Q: What is the target?

A: It is hydroxymethylglutaryl-CoA reductase from Prevotellaceae, or possibly one domain of it. The site consists mostly of beta strands, with charged loops alongside. Every structure and outcome here is computed, and none rests on a binding measurement.

Q: Here is the target sequence: MKVEILTLCDFAQTYRDRLTIVGAFSSINAQKFPLDMTDVSFVAKIAMENPGNRKHDVEITIKKDGEAEPVFGPVSAPLDLSDNKEDFLEANLIIKIGHLTIPSQGQYHLVFSFDGNETTTPLSVAEQK

And here is the starting minibinder, of 78 residues: GIEIFINVANPKYAGKKKTKAENIKALEKNVKNIREIFLRKYEIYKGELPDPEKVKKEFFEMLKIFKEIVLADILASN

This is the structural model for those sequences.
Amino acid sequence: MKVEILTLCDFAQTYRDRLTIVGAFSSINAQKFPLDMTDVSFVAKIAMENPGNRKHDVEITIKKDGEAEPVFGPVSAPLDLSDNKEDFLEANLIIKIGHLTIPSQGQYHLVFSFDGNETTTPLSVAEQK
Amino acid sequence: GIEIFINVANPKYAGKKKTKAENIKALEKNVKNIREIFLRKYEIYKGELPDPEKVKKEFFEMLKIFKEIVLADILASN
């Protein structure tokens, strides 16, 4: 399994098995904290070689570096491939977050887990005066 | 609220399991959804933009071009 895309964005949707991403970002600048964001999407695109015909565990989290409690999630969803006959599949995961609170400036990471295997990407949050 | 969407695809057959009419309908819904989210965010943040009408115009022009390109791809498919 390989993670090809892992990002936040303003909006994401699929059509014809293609992923549309609008307003992808890896940094946030805000004048005050806590910052309340609306309509943020967490997006993962993964490529799976030999995924088999079983359920896979998917989990996503947003964490501030150095803190034990996540700022979002964990959110778990089964990827149910029980009827799969293909040796290669892609999956587009979109988690639409109606309201996301970012408590403070600092370095954060998006965390994507597939059957316990984690992939991360940085999210930088800065105070802009 | 949280909404979760998972789309599983074989890239060799992407979009080929649906009729052209079904794919066009999905495109229209997709474009409508993008437009609605943009307008919601625009109303929240427009006071912070130096030229909000330009931003709105440029976004809708990009969305129109996106729709036209995807429509052409659908119509050219077998």

How do they fit together?

A: The binder's first strand pairs with the target through backbone hydrogen bonds, from target E90 to G98. Its two helices cover target F11, Q13 and Y15, with salt bridges around the rim. Each design is built on and compared with the reference, the best so far, initially this starting sequence.

Q: What does A14Y+V70Q do?

A: It ranks higher and becomes the reference. In the binder's loop, A14 only grazes target R16 and D17, whereas tyrosine lies against D17 and E90 and hydrogen-bonds to E90. On the second helix, glutamine keeps valine's contact with target Y15 and adds a hydrogen bond. Either mutation could be responsible.

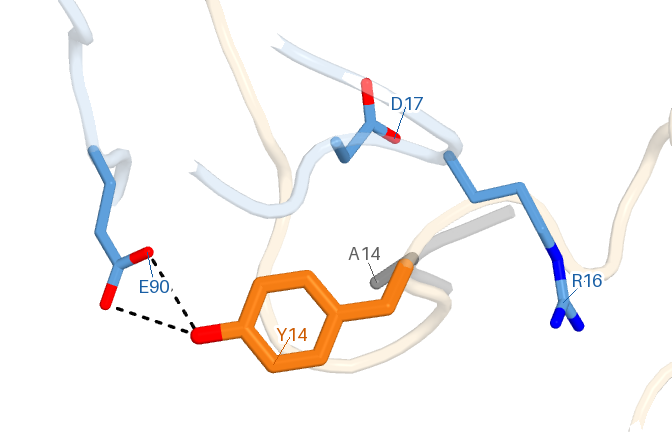
A14Y beside target R16, D17 and E90, with the old side chain gray, the new one orange and target residues blue. These views use one predicted model apiece and draw its polar contacts as dashes; the discussion ignores those that don't recur across predictions.

Q: And F5V, in the strand?

A: The ranking is about the same, so F5 stays. Valine loses the ring's contact with target K96, which binder E3 now touches. The backbone hydrogen bond to target I94 survives and may matter more than the side chain.

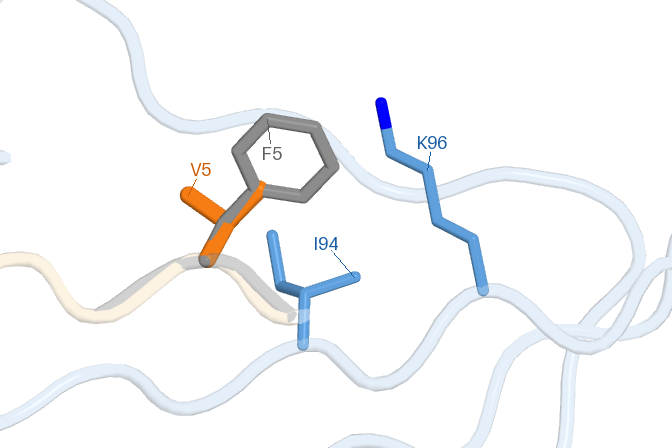
F5V with target I94 and K96.

Q: How does G1V+P11Y fare?

A: The calculation disfavors it. Binder position 1 keeps its backbone bond to target G98. In the loop, proline rests against target F88 and E90, while tyrosine instead meets L81, D83 and N84, bonding to the D83 backbone. Binder N10 also loses its hydrogen bond to target E86. The rearranged loop is a plausible cause, though neither mutation is isolated.

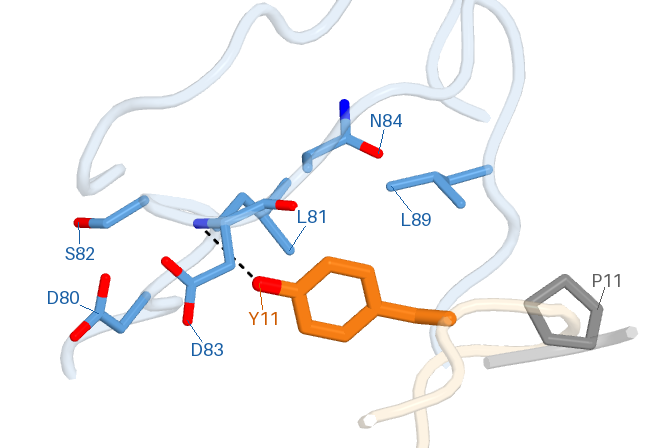
P11Y near target L81, D83 and N84, with the old binder laid onto the new pose.

Q: What about V8I?

A: It ranks level with the reference and is not kept. This strand valine touches target L81 and L89, and the larger isoleucine also reaches L79 and A91. The extra hydrophobic contact brings no evident benefit.

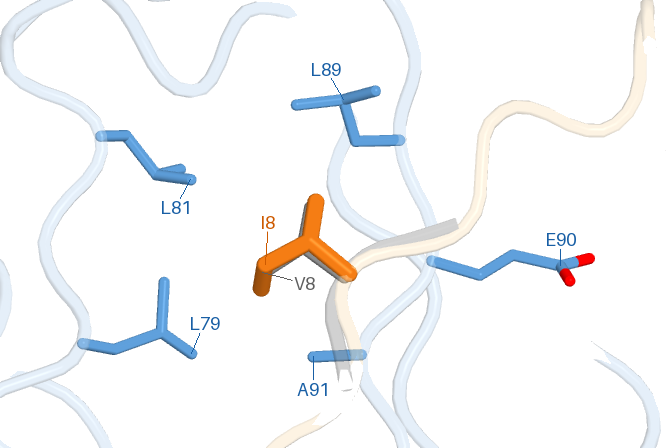
V8I among target L79, L81, L89 and A91.

Q: What happens with P11H?

A: It is predicted to bind far worse. The model cannot place this binder reliably, so histidine's contacts are unknown. Since tyrosine here also accompanies a drop, proline may be holding the loop in a shape that fits target F88 and E90.

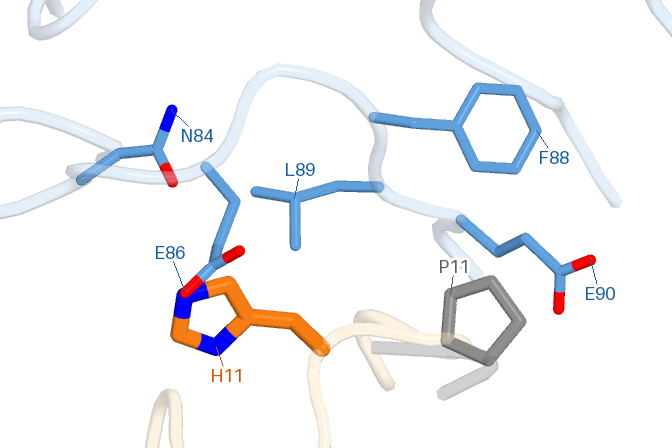
P11H laid onto the earlier design's pose, near target E86, F88 and E90.

Q: And N30L, on the first helix?

A: This design ranks far higher and is the new reference. Asparagine touches target Q13 and Y15; leucine keeps both and adds F11 and T20. A nonpolar side chain probably suits this aromatic patch better than an amide, which is costly to remove from water.

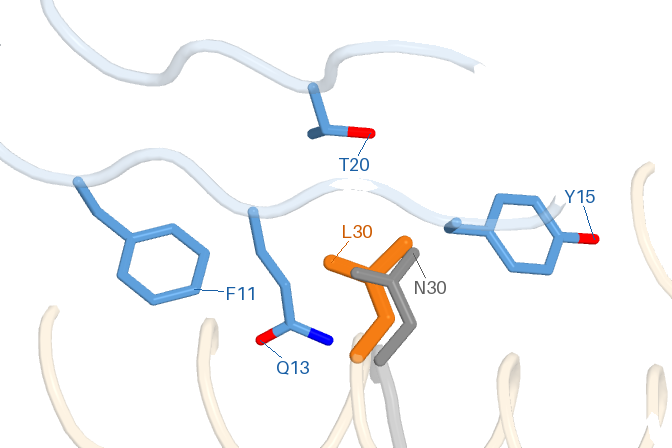
N30L with target F11, Q13, Y15 and T20.

Q: What comes of Y14A+I37S?

A: The calculation favors it, so the reference now carries N30L+I37S+V70Q. Restoring alanine gives up tyrosine's packing against target D17 and E90 and its hydrogen bond. On the first helix, serine retains isoleucine's contact with target F11 but loses D39. These losses do not explain the gain, though they show the tyrosine is dispensable here.

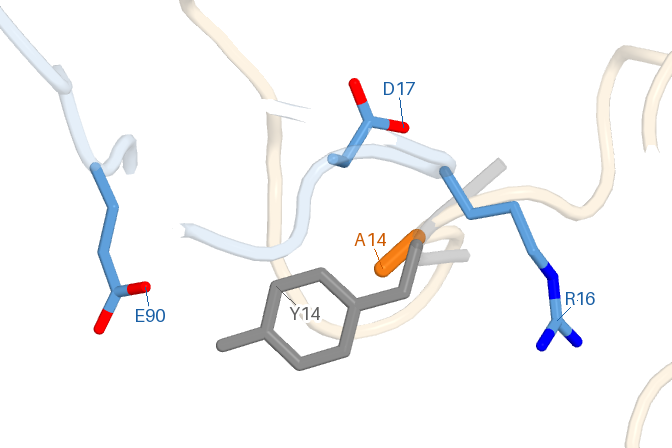
Y14A beside target R16, D17 and E90.

Q: What if F5G removes that side chain altogether?

A: The ranking hardly moves, and the reference stands. Contact with target K96 disappears while the backbone bond to I94 persists, suggesting that this position works mainly through its backbone.

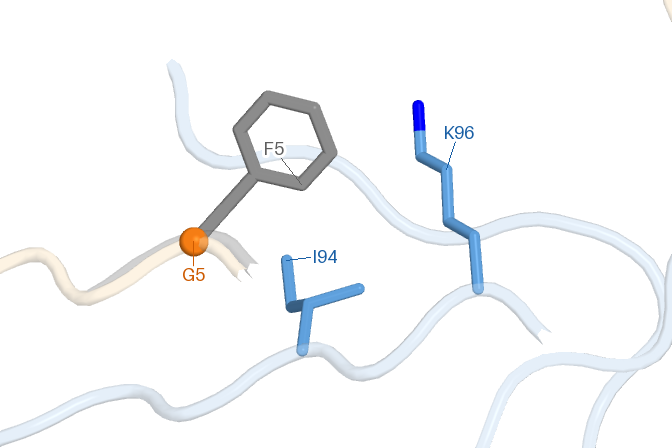
F5G with target I94 and K96.

Q: How about N10L+Q70E?

A: By the model, it is less likely to bind. Leucine in the loop touches target L89 but cannot make asparagine's hydrogen bond to E86. Glutamate preserves glutamine's packing and hydrogen bond with target Y15 and adds a salt bridge to R16. The lost loop bond may be the cost, but this pair alone cannot establish that.

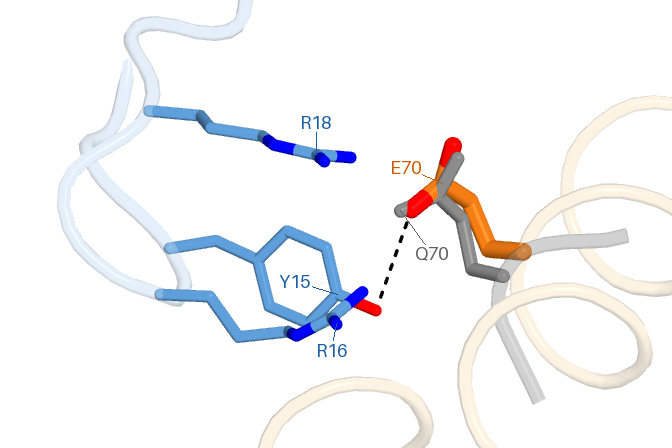
Q70E near target Y15, R16 and R18.

Q: And F5L+Q70E?

A: It is predicted to bind about as well as the reference, and neither mutation is kept. Leucine preserves phenylalanine's contacts with target I94 and K96, and glutamate again pairs with target R16. Q70E looks harmless here, which points toward N10L in the previous drop.

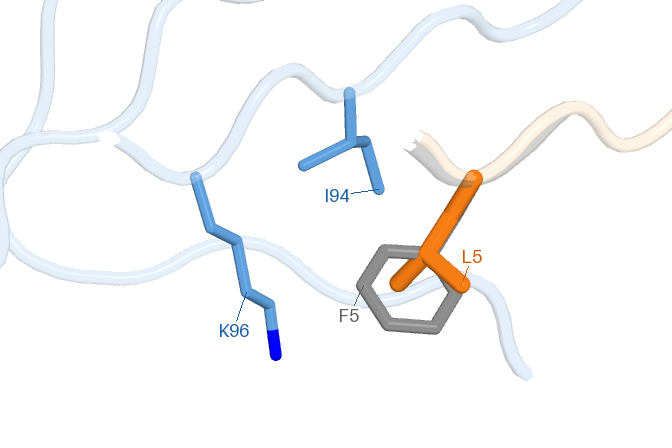
F5L beside target I94 and K96.

Q: What does Y13N+L30N do?

A: It ranks far lower. Binder loop position 13 is at the fringe of the interface with either residue. At position 30, asparagine hydrogen-bonds to target Q13 and still touches Y15, but loses leucine's packing against F11 and Q13. Given the large effect of N30L alone, its reversal probably accounts for most of the fall.

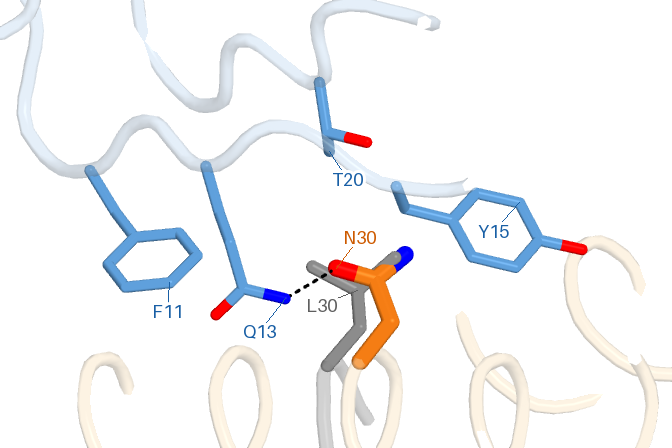
L30N with target F11, Q13, Y15 and T20.

Q: Does I2V make a difference?

A: Not appreciably in rank, so I2 stays. The shorter strand residue keeps target F72 but lets go of V75. Binder I4 picks up target V75 while losing I95, so the neighbors may partly cover for each other.

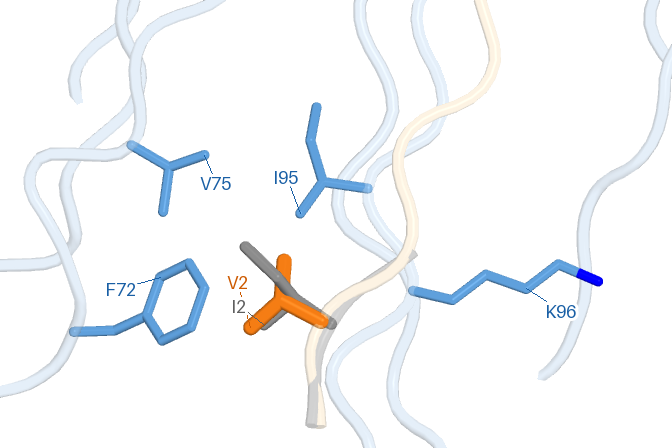
I2V near target F72, V75 and I95.

Q: What about F5L by itself?

A: The calculation has no real preference, and the reference is unchanged. Like phenylalanine, leucine lies against target K96 and keeps the backbone bond to I94. This also suggests that F5L masks no effect of Q70E in their combined design.

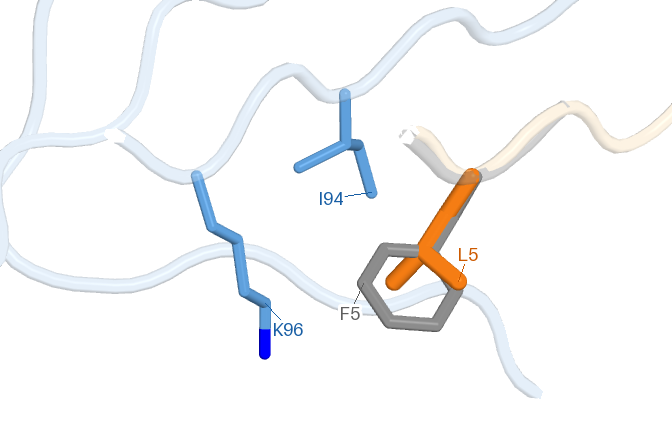
F5L with target I94 and K96.

Q: And F5I+L27E?

A: This pair is predicted to bind worse. Isoleucine keeps the contacts with target I94 and K96. On the first helix, glutamate touches target Y15 as leucine does, but binder I74 loses contact with that ring. Position 5 is tolerant so far, making a charge beside the aromatic patch the likelier cause.

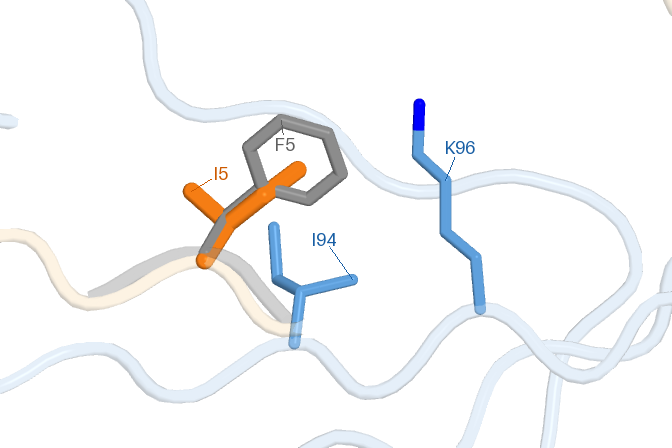
F5I with target I94 and K96.

Q: How does G15E+K41R come out?

A: It is disfavored by the calculation. The binder's loop glycine makes backbone hydrogen bonds to target R16 and D17, which glutamate trades for salt bridges to R16 and R18. On the first helix, arginine keeps lysine's salt bridge to target D10 and its bonds to the D10 and D39 backbones, but loses packing against D39. The loop may need glycine's flexibility, although either mutation could contribute.

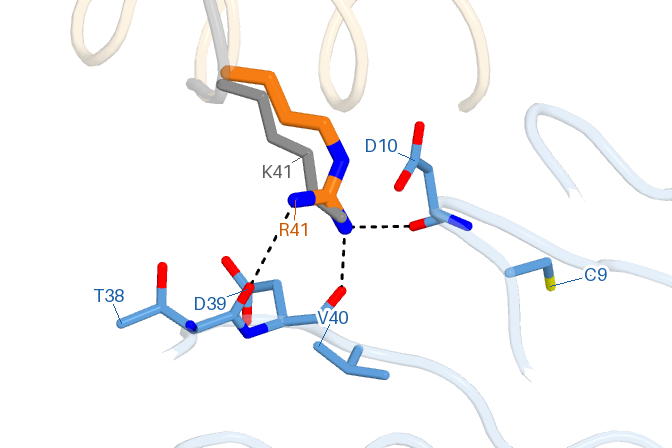
K41R near target D10, T38 and D39.

Q: What about F5H+L30I?

A: It ranks about even and is not carried forward. Histidine keeps the backbone bond to target I94 without touching K96. Isoleucine stays against target Q13 and Y15 and exchanges F11 for T20. Hydrophobic character at binder position 30 therefore seems to matter more than contact with target F11 specifically.

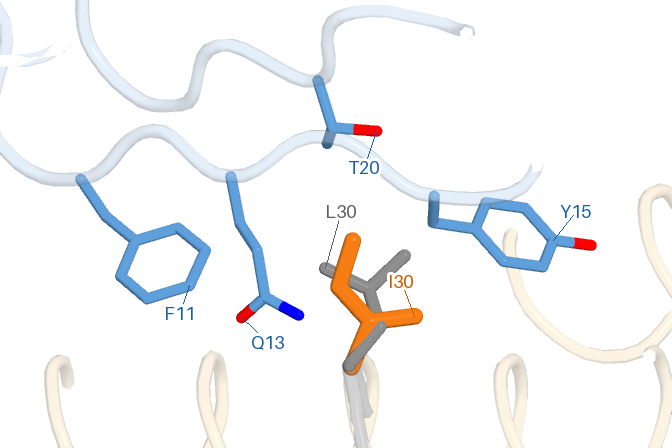
L30I with target F11, Q13, Y15 and T20.

Q: And I4V?

A: By the model, it is about equally likely to bind, so I4 remains. Valine loses target A77 but keeps I95, which apparently suffices at this strand position.

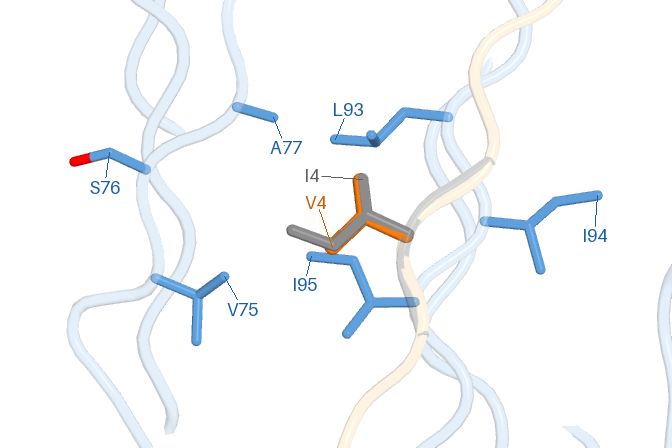
I4V near target V75, A77 and I95.

Q: Which design is best overall?

A: The one carrying N30L+I37S+V70Q, which ranks far higher than the start and has a confidently predicted interface. Its sequence is: GIEIFINVANPKYAGKKKTKAENIKALEKLVKNIRESFLRKYEIYKGELPDPEKVKKEFFEMLKIFKEIQLADILASN

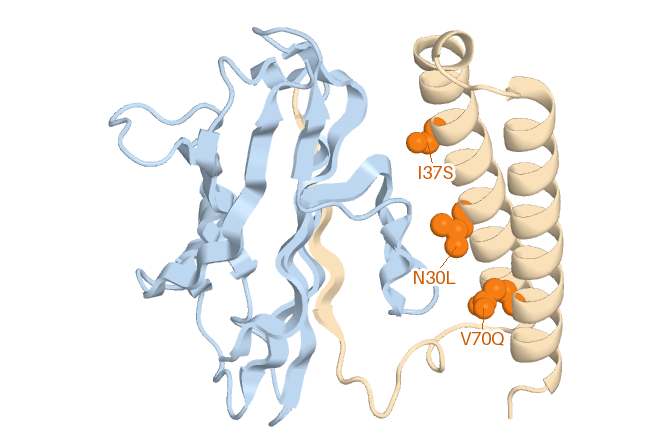
The whole final complex, with the target pale blue, the binder pale orange and side chains that differ from the start as orange spheres.

Q: What does this target want from a binder?

A: Most clearly, the predictions favor a hydrophobic residue at binder position 30, leucine or apparently isoleucine, against the patch formed by target F11, Q13, Y15 and T20. Nearby, the favored design has nonpolar L27 and hydrogen-bonding Q70 against target Y15, and small S37 against target F11, though the evidence for these comes from paired mutations. At the rim, it keeps salt bridges from binder R40, K41 and D73 to target D39, D10 and the R16 and R18 pair, respectively.

Along the binder's strand, backbone pairing seems to carry the interface. Position 5 accepts everything from glycine to phenylalanine among the residues tried, and positions 2, 4 and 8 each take valine or isoleucine. The following loop looks more demanding: the predictions favor keeping P11 and, less certainly, N10 and G15.

They argue against replacing that proline, returning to asparagine at position 30, and probably placing a negative charge at position 27. Added contacts alone are a poor guide, since neither a bulkier side chain at position 8 nor a new salt bridge from position 70 improves predicted binding.